# Nanobody design against a ribonuclease P protein

A glutamate, flanked in sequence by a lysine and a second glutamate, marks a largely helical site on the ribonuclease P protein component from Mycoplasmatota.

Target sequence: MNKRYRLKRNEEIARIVRGRKRVSSPSFTLYYQKNNLKTNLYAISVGKKYGSAVERNYAKRVVREIMRPLLDVLPHVSVLIVVKEGSKTLKFLQLKEELTQLINQINQKINIEEN

Starting nanobody (VHH): EVQLQASGGGLVQAGGSLRLSCAASRSISSFEFMGWYRQAPGKQRELVASIGISGRTIYPDSVKGRFAISRDNAENTVYLQMNSLKPEDTAVYYCNTITRSLRQFWGQGTQVTVSS

That glutamate is target Glu97. Numbering runs sequentially along each chain, without an antibody scheme. All structures and outcomes here are computed predictions, not measurements. Each candidate makes its substitutions in the working design, the best nanobody so far.

## 1. Leu102Lys

Leu102Lys in CDR3 ranks lower than the starting nanobody and is dropped. Neither can be placed reliably on the target, so contacts cannot explain the difference.

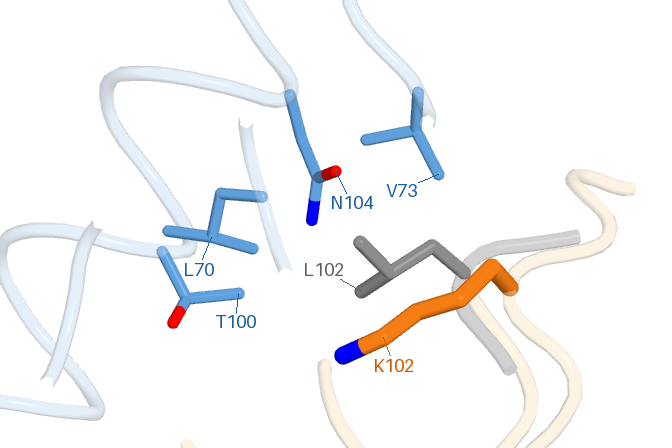
Leu102Lys, with the old side chain in gray, the new in orange, and target Leu70, Val73, Thr100 and Asn104 in blue. Dashes in these pictures mark polar contacts in a single prediction; the text counts only contacts that most of the models share.

## 2. Ser54Glu

Ser54Glu in CDR2 gives a predicted loss, and serine stays. The substitution adds length and negative charge, but with both poses uncertain, the cause is unknown.

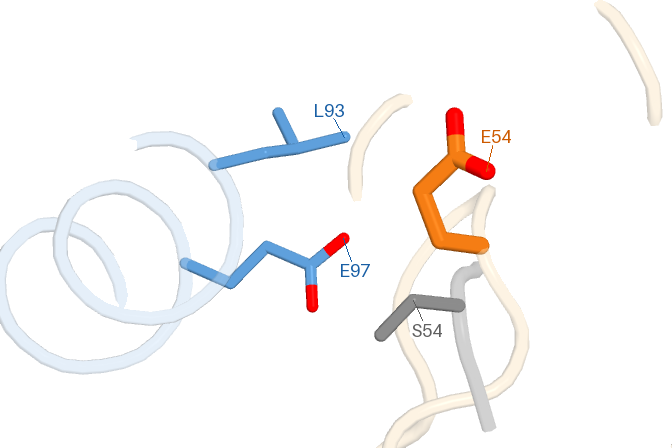
Ser54Glu beside target Leu93 and Glu97.

## 3. Arg56Pro

Arg56Pro in CDR2 leaves the ranking about the same and is not adopted. Proline removes a charge and restricts the backbone, yet the binding pose remains unresolved.

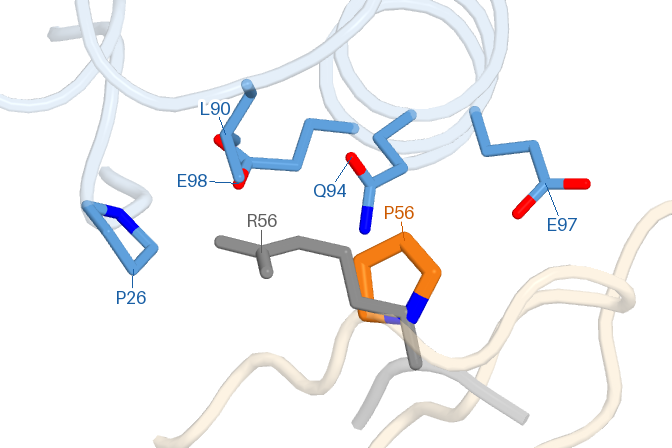
Arg56Pro near target Leu90, Gln94 and Glu98.

## 4. Arg56Tyr

Arg56Tyr is predicted to bind better and enters the working design. A credible pose now emerges, with binder Tyr56 lying against target Gln94 and Glu98 and hydrogen bonding to the latter. A ring tipped with a hydroxyl plausibly suits these residues, which offer both carbon stems and polar ends.

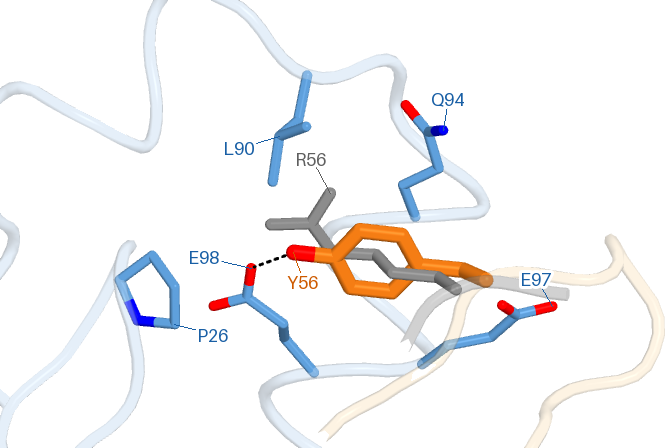
Arg56Tyr with target Leu90, Gln94 and Glu98.

## 5. Ile58Leu and Gln104Ser

Together, Ile58Leu in CDR2 and Gln104Ser in CDR3 bring a predicted gain, and both carry forward. Leucine keeps isoleucine's contacts with target Glu98 and Gln101 and adds Pro26. The shorter serine retains a hydrogen bond to target Asn104 but gives up one to Gln108.

Elsewhere, binder Asn96 gains a hydrogen bond to target Asn104, and binder Tyr56 reaches target Leu90. Binder Phe33 trades target Glu97 for Asn104, while binder Tyr37 leaves target Gln108. Neither substitution can be credited alone.

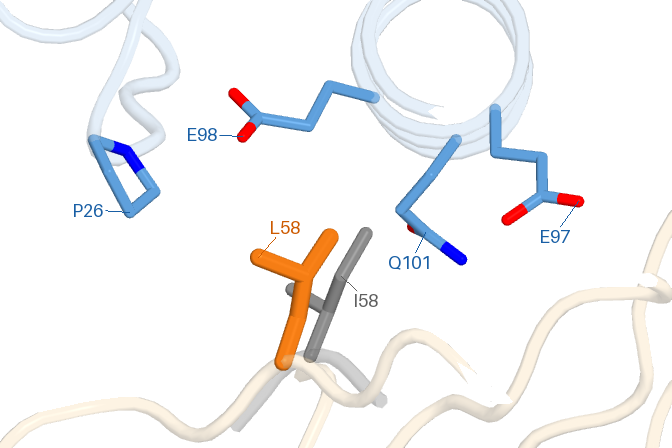
Ile58Leu among target Pro26, Glu98 and Gln101.

## 6. Glu32Leu

Predicted affinity is higher with Glu32Leu in CDR1, which is kept. Glutamate forms a salt bridge with target Lys96, whereas leucine rests across Lys96, Glu97 and Thr100. Binder Phe33 loses its contact with target Asn104. Broader packing appears to outweigh the ion pair, perhaps because water competes for exposed charges.

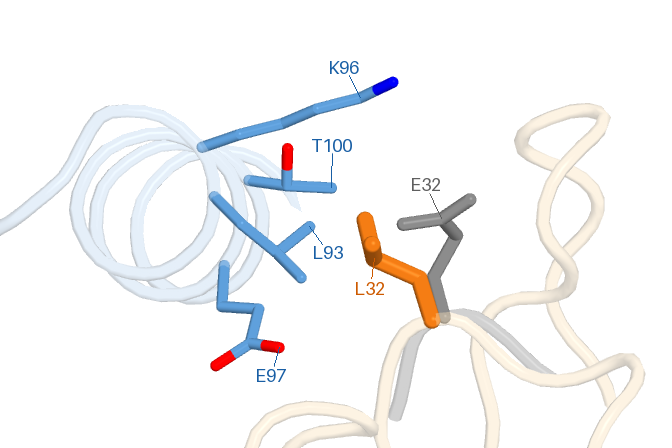
Glu32Leu beside target Lys96, Glu97 and Thr100.

## 7. Ser50Gln

Ser50Gln in CDR2 causes a large predicted loss and is discarded. Serine only grazes target Gln101, and with glutamine the nanobody no longer has a dependable pose. There may be too little room for a longer side chain.

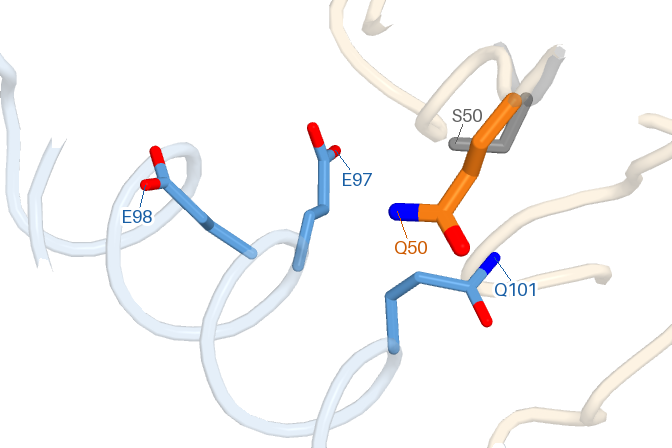
Ser50Gln laid onto the earlier design's pose, with target Glu97, Glu98 and Gln101.

## 8. Tyr56Val

The predicted effect of Tyr56Val is negative, so tyrosine remains. Valine still touches target Gln94 but loses Leu90 and Glu98, including the hydrogen bond. Its binder neighbors Ser54 and Leu58 lose packing with target Leu93 and Pro26, respectively. Valine seems too short for this patch, and contacts gained elsewhere do not compensate.

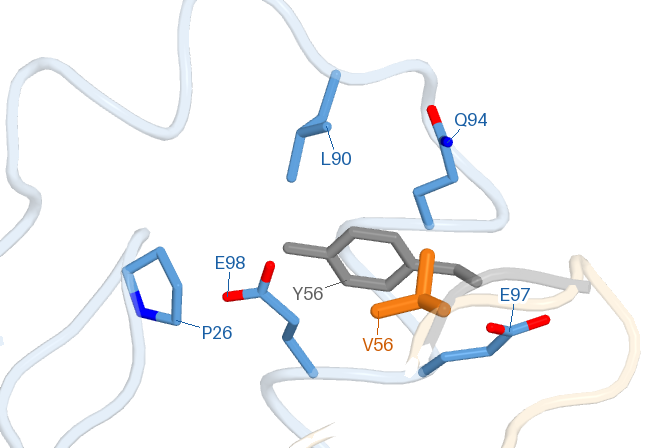
Tyr56Val near target Leu90, Gln94 and Glu98.

## 9. Tyr56Arg

Tyr56Arg, which restores the starting residue, ranks far lower and is rejected. Arginine reaches target Leu90 and Gln94, but a salt bridge replaces tyrosine's packing and hydrogen bond at target Glu98. Binder Ser54 also parts from target Leu93. The cost of ordering and desolvating arginine may contribute, though the contacts hardly explain so large a drop.

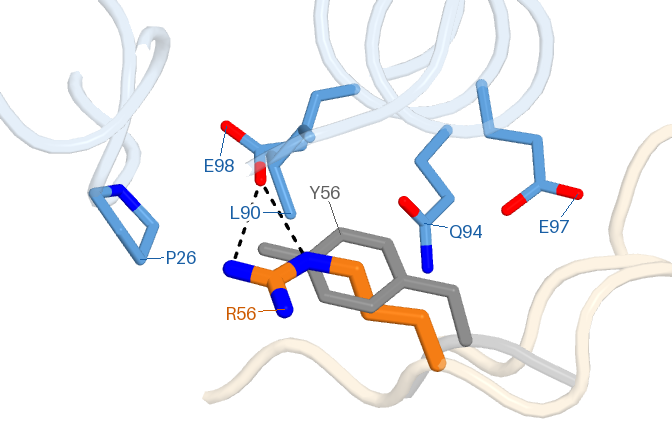
Tyr56Arg with target Leu90, Gln94 and Glu98.

## 10. Leu102Ile

Leu102Ile in CDR3 is predicted to bind about as well, and the working design keeps leucine. Contact moves from target Pro69 and Leu70 to Leu70 and Val73, suggesting that this nonpolar patch accepts either shape.

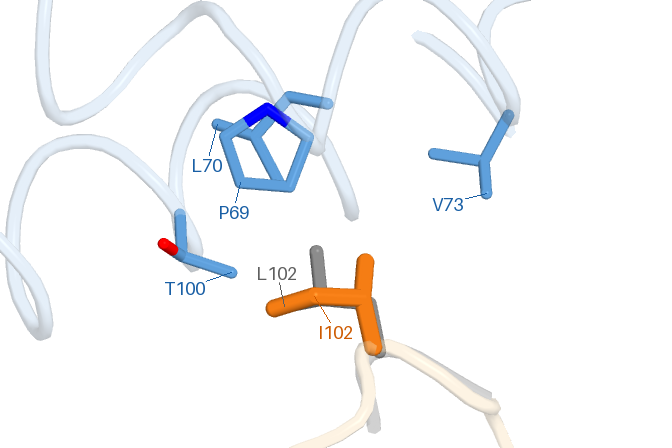
Leu102Ile beside target Pro69, Leu70 and Val73.

## 11. Leu58Phe

With Leu58Phe in CDR2, predicted affinity is much lower, so leucine stays. The ring keeps target Pro26 and adds Ser25, but abandons Glu98 and Gln101. Binder Tyr37 loses its hydrogen bond to target Gln101, although binder Ile98 gains contact with target Thr100. Phenylalanine may be too bulky to sit against the helix.

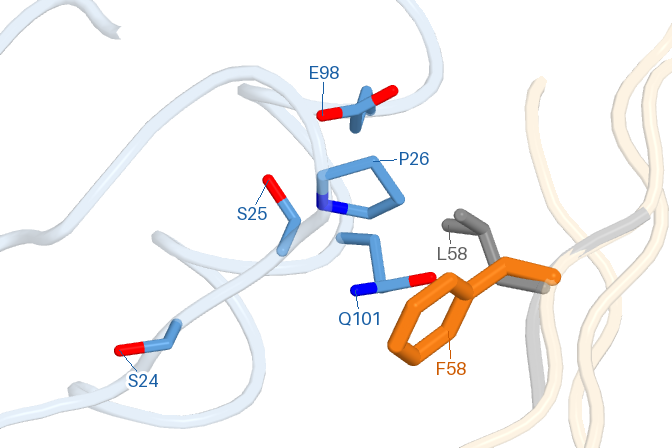
Leu58Phe among target Ser25, Pro26, Glu98 and Gln101.

## 12. Asn96Ser

Asn96Ser in CDR3 is predicted to bind worse and is set aside. Asparagine hydrogen bonds to target Asn104, which serine scarcely reaches. With no other contact changes, the missing bond is the likely cause.

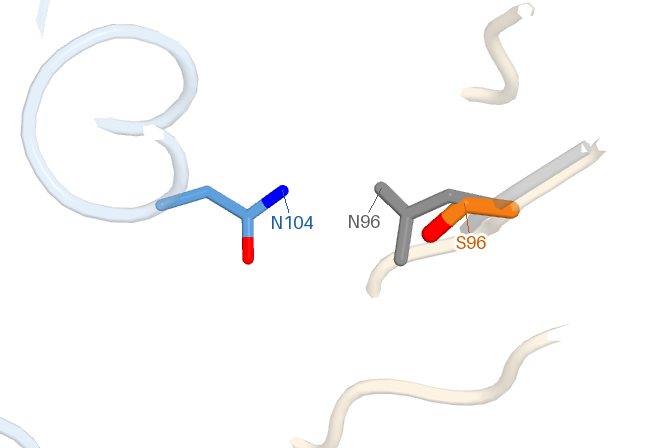
Asn96Ser next to target Asn104.

## 13. Phe33Val

Phe33Val in CDR1 has a positive predicted effect and joins the working design. Phenylalanine lies against target Thr100 and Gln101, while valine meets Glu97. Binder Ser50 now packs against target Gln101 and binder Ile98 against target Thr100, though binder Leu58 loses target Gln101. Removing the ring may let these neighbors settle onto the helix.

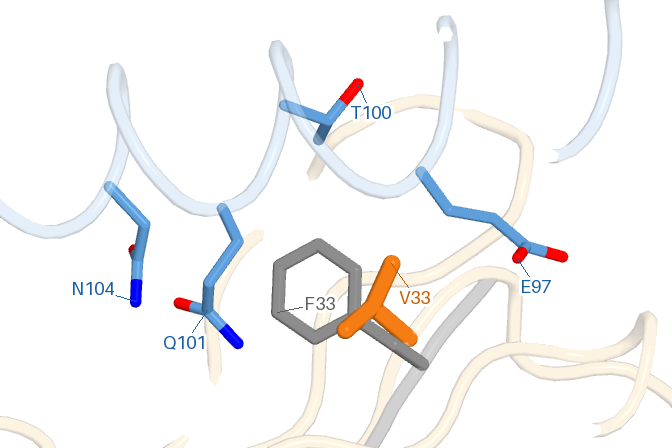
Phe33Val with target Glu97, Thr100 and Gln101.

## 14. Ile98Ala

Ile98Ala in CDR3 produces a predicted loss and is not kept. Isoleucine covers target Thr100 and Asn104, whereas alanine only brushes the latter, and the pose shifts. Binder Tyr56 gains contacts with target Glu97 as binder Val33 moves from there to target Asn104. Binder Leu32 leaves target Lys96, and binder Tyr37 loses its bond to target Gln101. Isoleucine's bulk probably helps hold the nanobody in register.

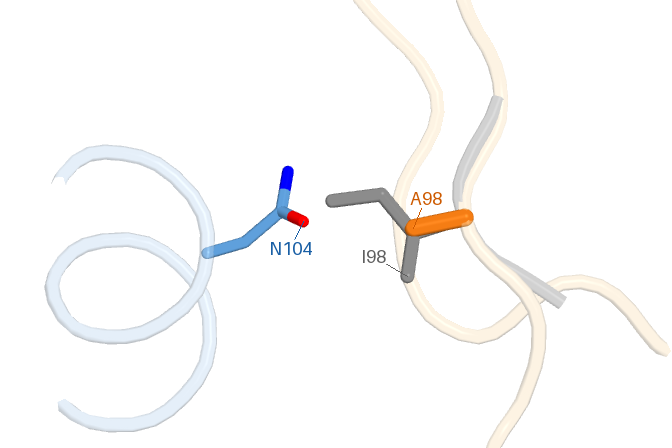
Ile98Ala near target Asn104, with the old binder laid onto the new pose.

## 15. Tyr56Trp and Ser104Thr

The candidate combining Tyr56Trp in CDR2 with Ser104Thr in CDR3 ranks far lower, and neither is retained. Tryptophan adds target Glu97 and Gln101 but loses Leu90 and the hydrogen bond to Glu98. Threonine lacks serine's hydrogen bond to target Asn104. Binder Leu58 also loses target Pro26 and Glu98, and binder Arg45 loses target Gln108. Crowding and lost hydrogen bonds are plausible causes, but the substitutions' effects cannot be separated.

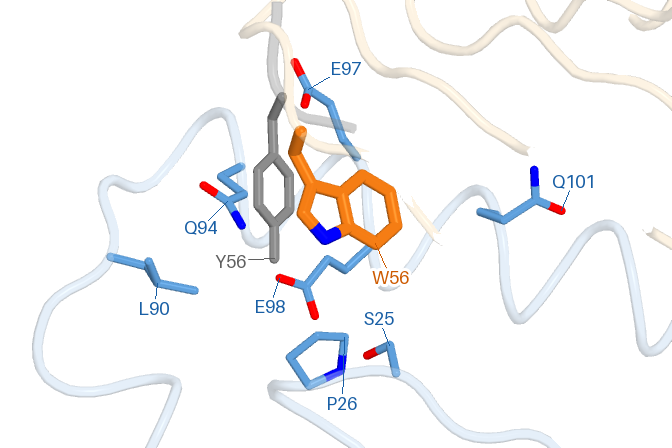
Tyr56Trp among target Leu90, Gln94, Glu97, Glu98 and Gln101.

## 16. Ile53Asn

Ile53Asn in CDR2 has a roughly neutral predicted effect, and isoleucine stays. Packing against target Leu93 disappears while the backbone hydrogen bond to target Glu97 survives, suggesting that this side chain contributes little.

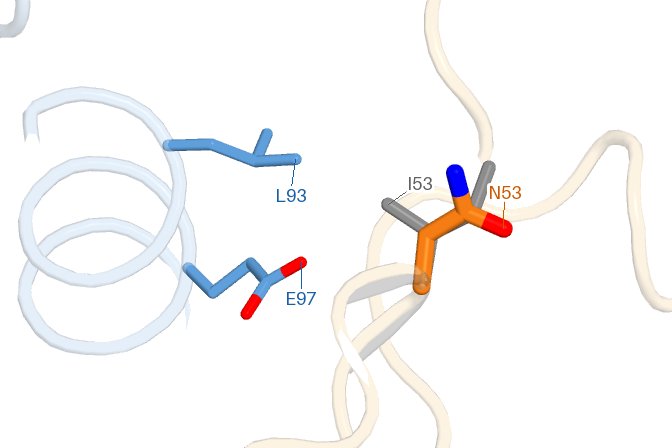
Ile53Asn beside target Leu93 and Glu97.

## The final design

The best design carries Glu32Leu, Phe33Val, Arg56Tyr, Ile58Leu and Gln104Ser. It ranks far higher than the starting nanobody, and its interface is predicted with confidence.

Final sequence: EVQLQASGGGLVQAGGSLRLSCAASRSISSFLVMGWYRQAPGKQRELVASIGISGYTLYPDSVKGRFAISRDNAENTVYLQMNSLKPEDTAVYYCNTITRSLRSFWGQGTQVTVSS

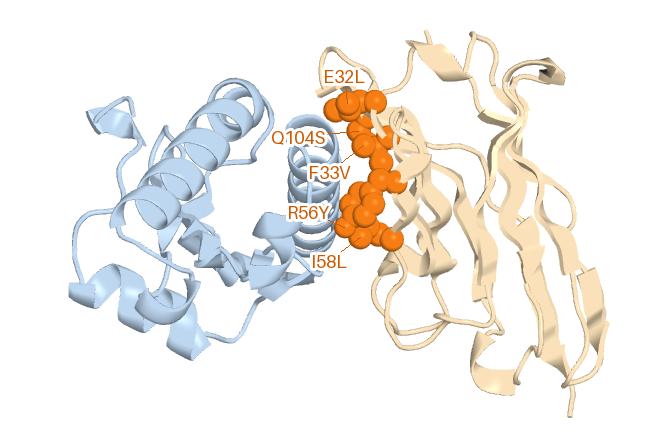
The whole final complex, with the target in pale blue, the binder in pale orange and side chains that differ from the start as orange spheres.

## What this target wants from a binder

The predictions favor compact packing and well-placed hydrogen bonds along the target helix from Leu93 to Lys109. On the binder, they favor tyrosine at 56, spanning target Leu90, Gln94 and Glu98, and aliphatic side chains at Leu32, Val33, Leu58 and Ile98. Binder position 102 accepts leucine or isoleucine, and 53 tolerates asparagine.

The favored polar residues on the binder are a small Ser50 facing target Gln101 and an Asn96 long enough to reach target Asn104. Binder Ser104 bonds to that same asparagine, though it is never tested alone, and binder Ser54 bonds to target Glu97. The nanobody's framework residues Tyr37, Gln44, Arg45, Leu47 and Trp106 complete the modelled interface and remain unvaried.

The predictions disfavor extra bulk at binder positions 33, 50 and 58, and shorter side chains at 56, 96 and 98. They also disfavor the charged residues tried at binder positions 32, 54, 56 and 102. Although the helix is rich in charge, uncharged side chains that pack against target Lys96 and Glu98 rank higher than those that form salt bridges with them.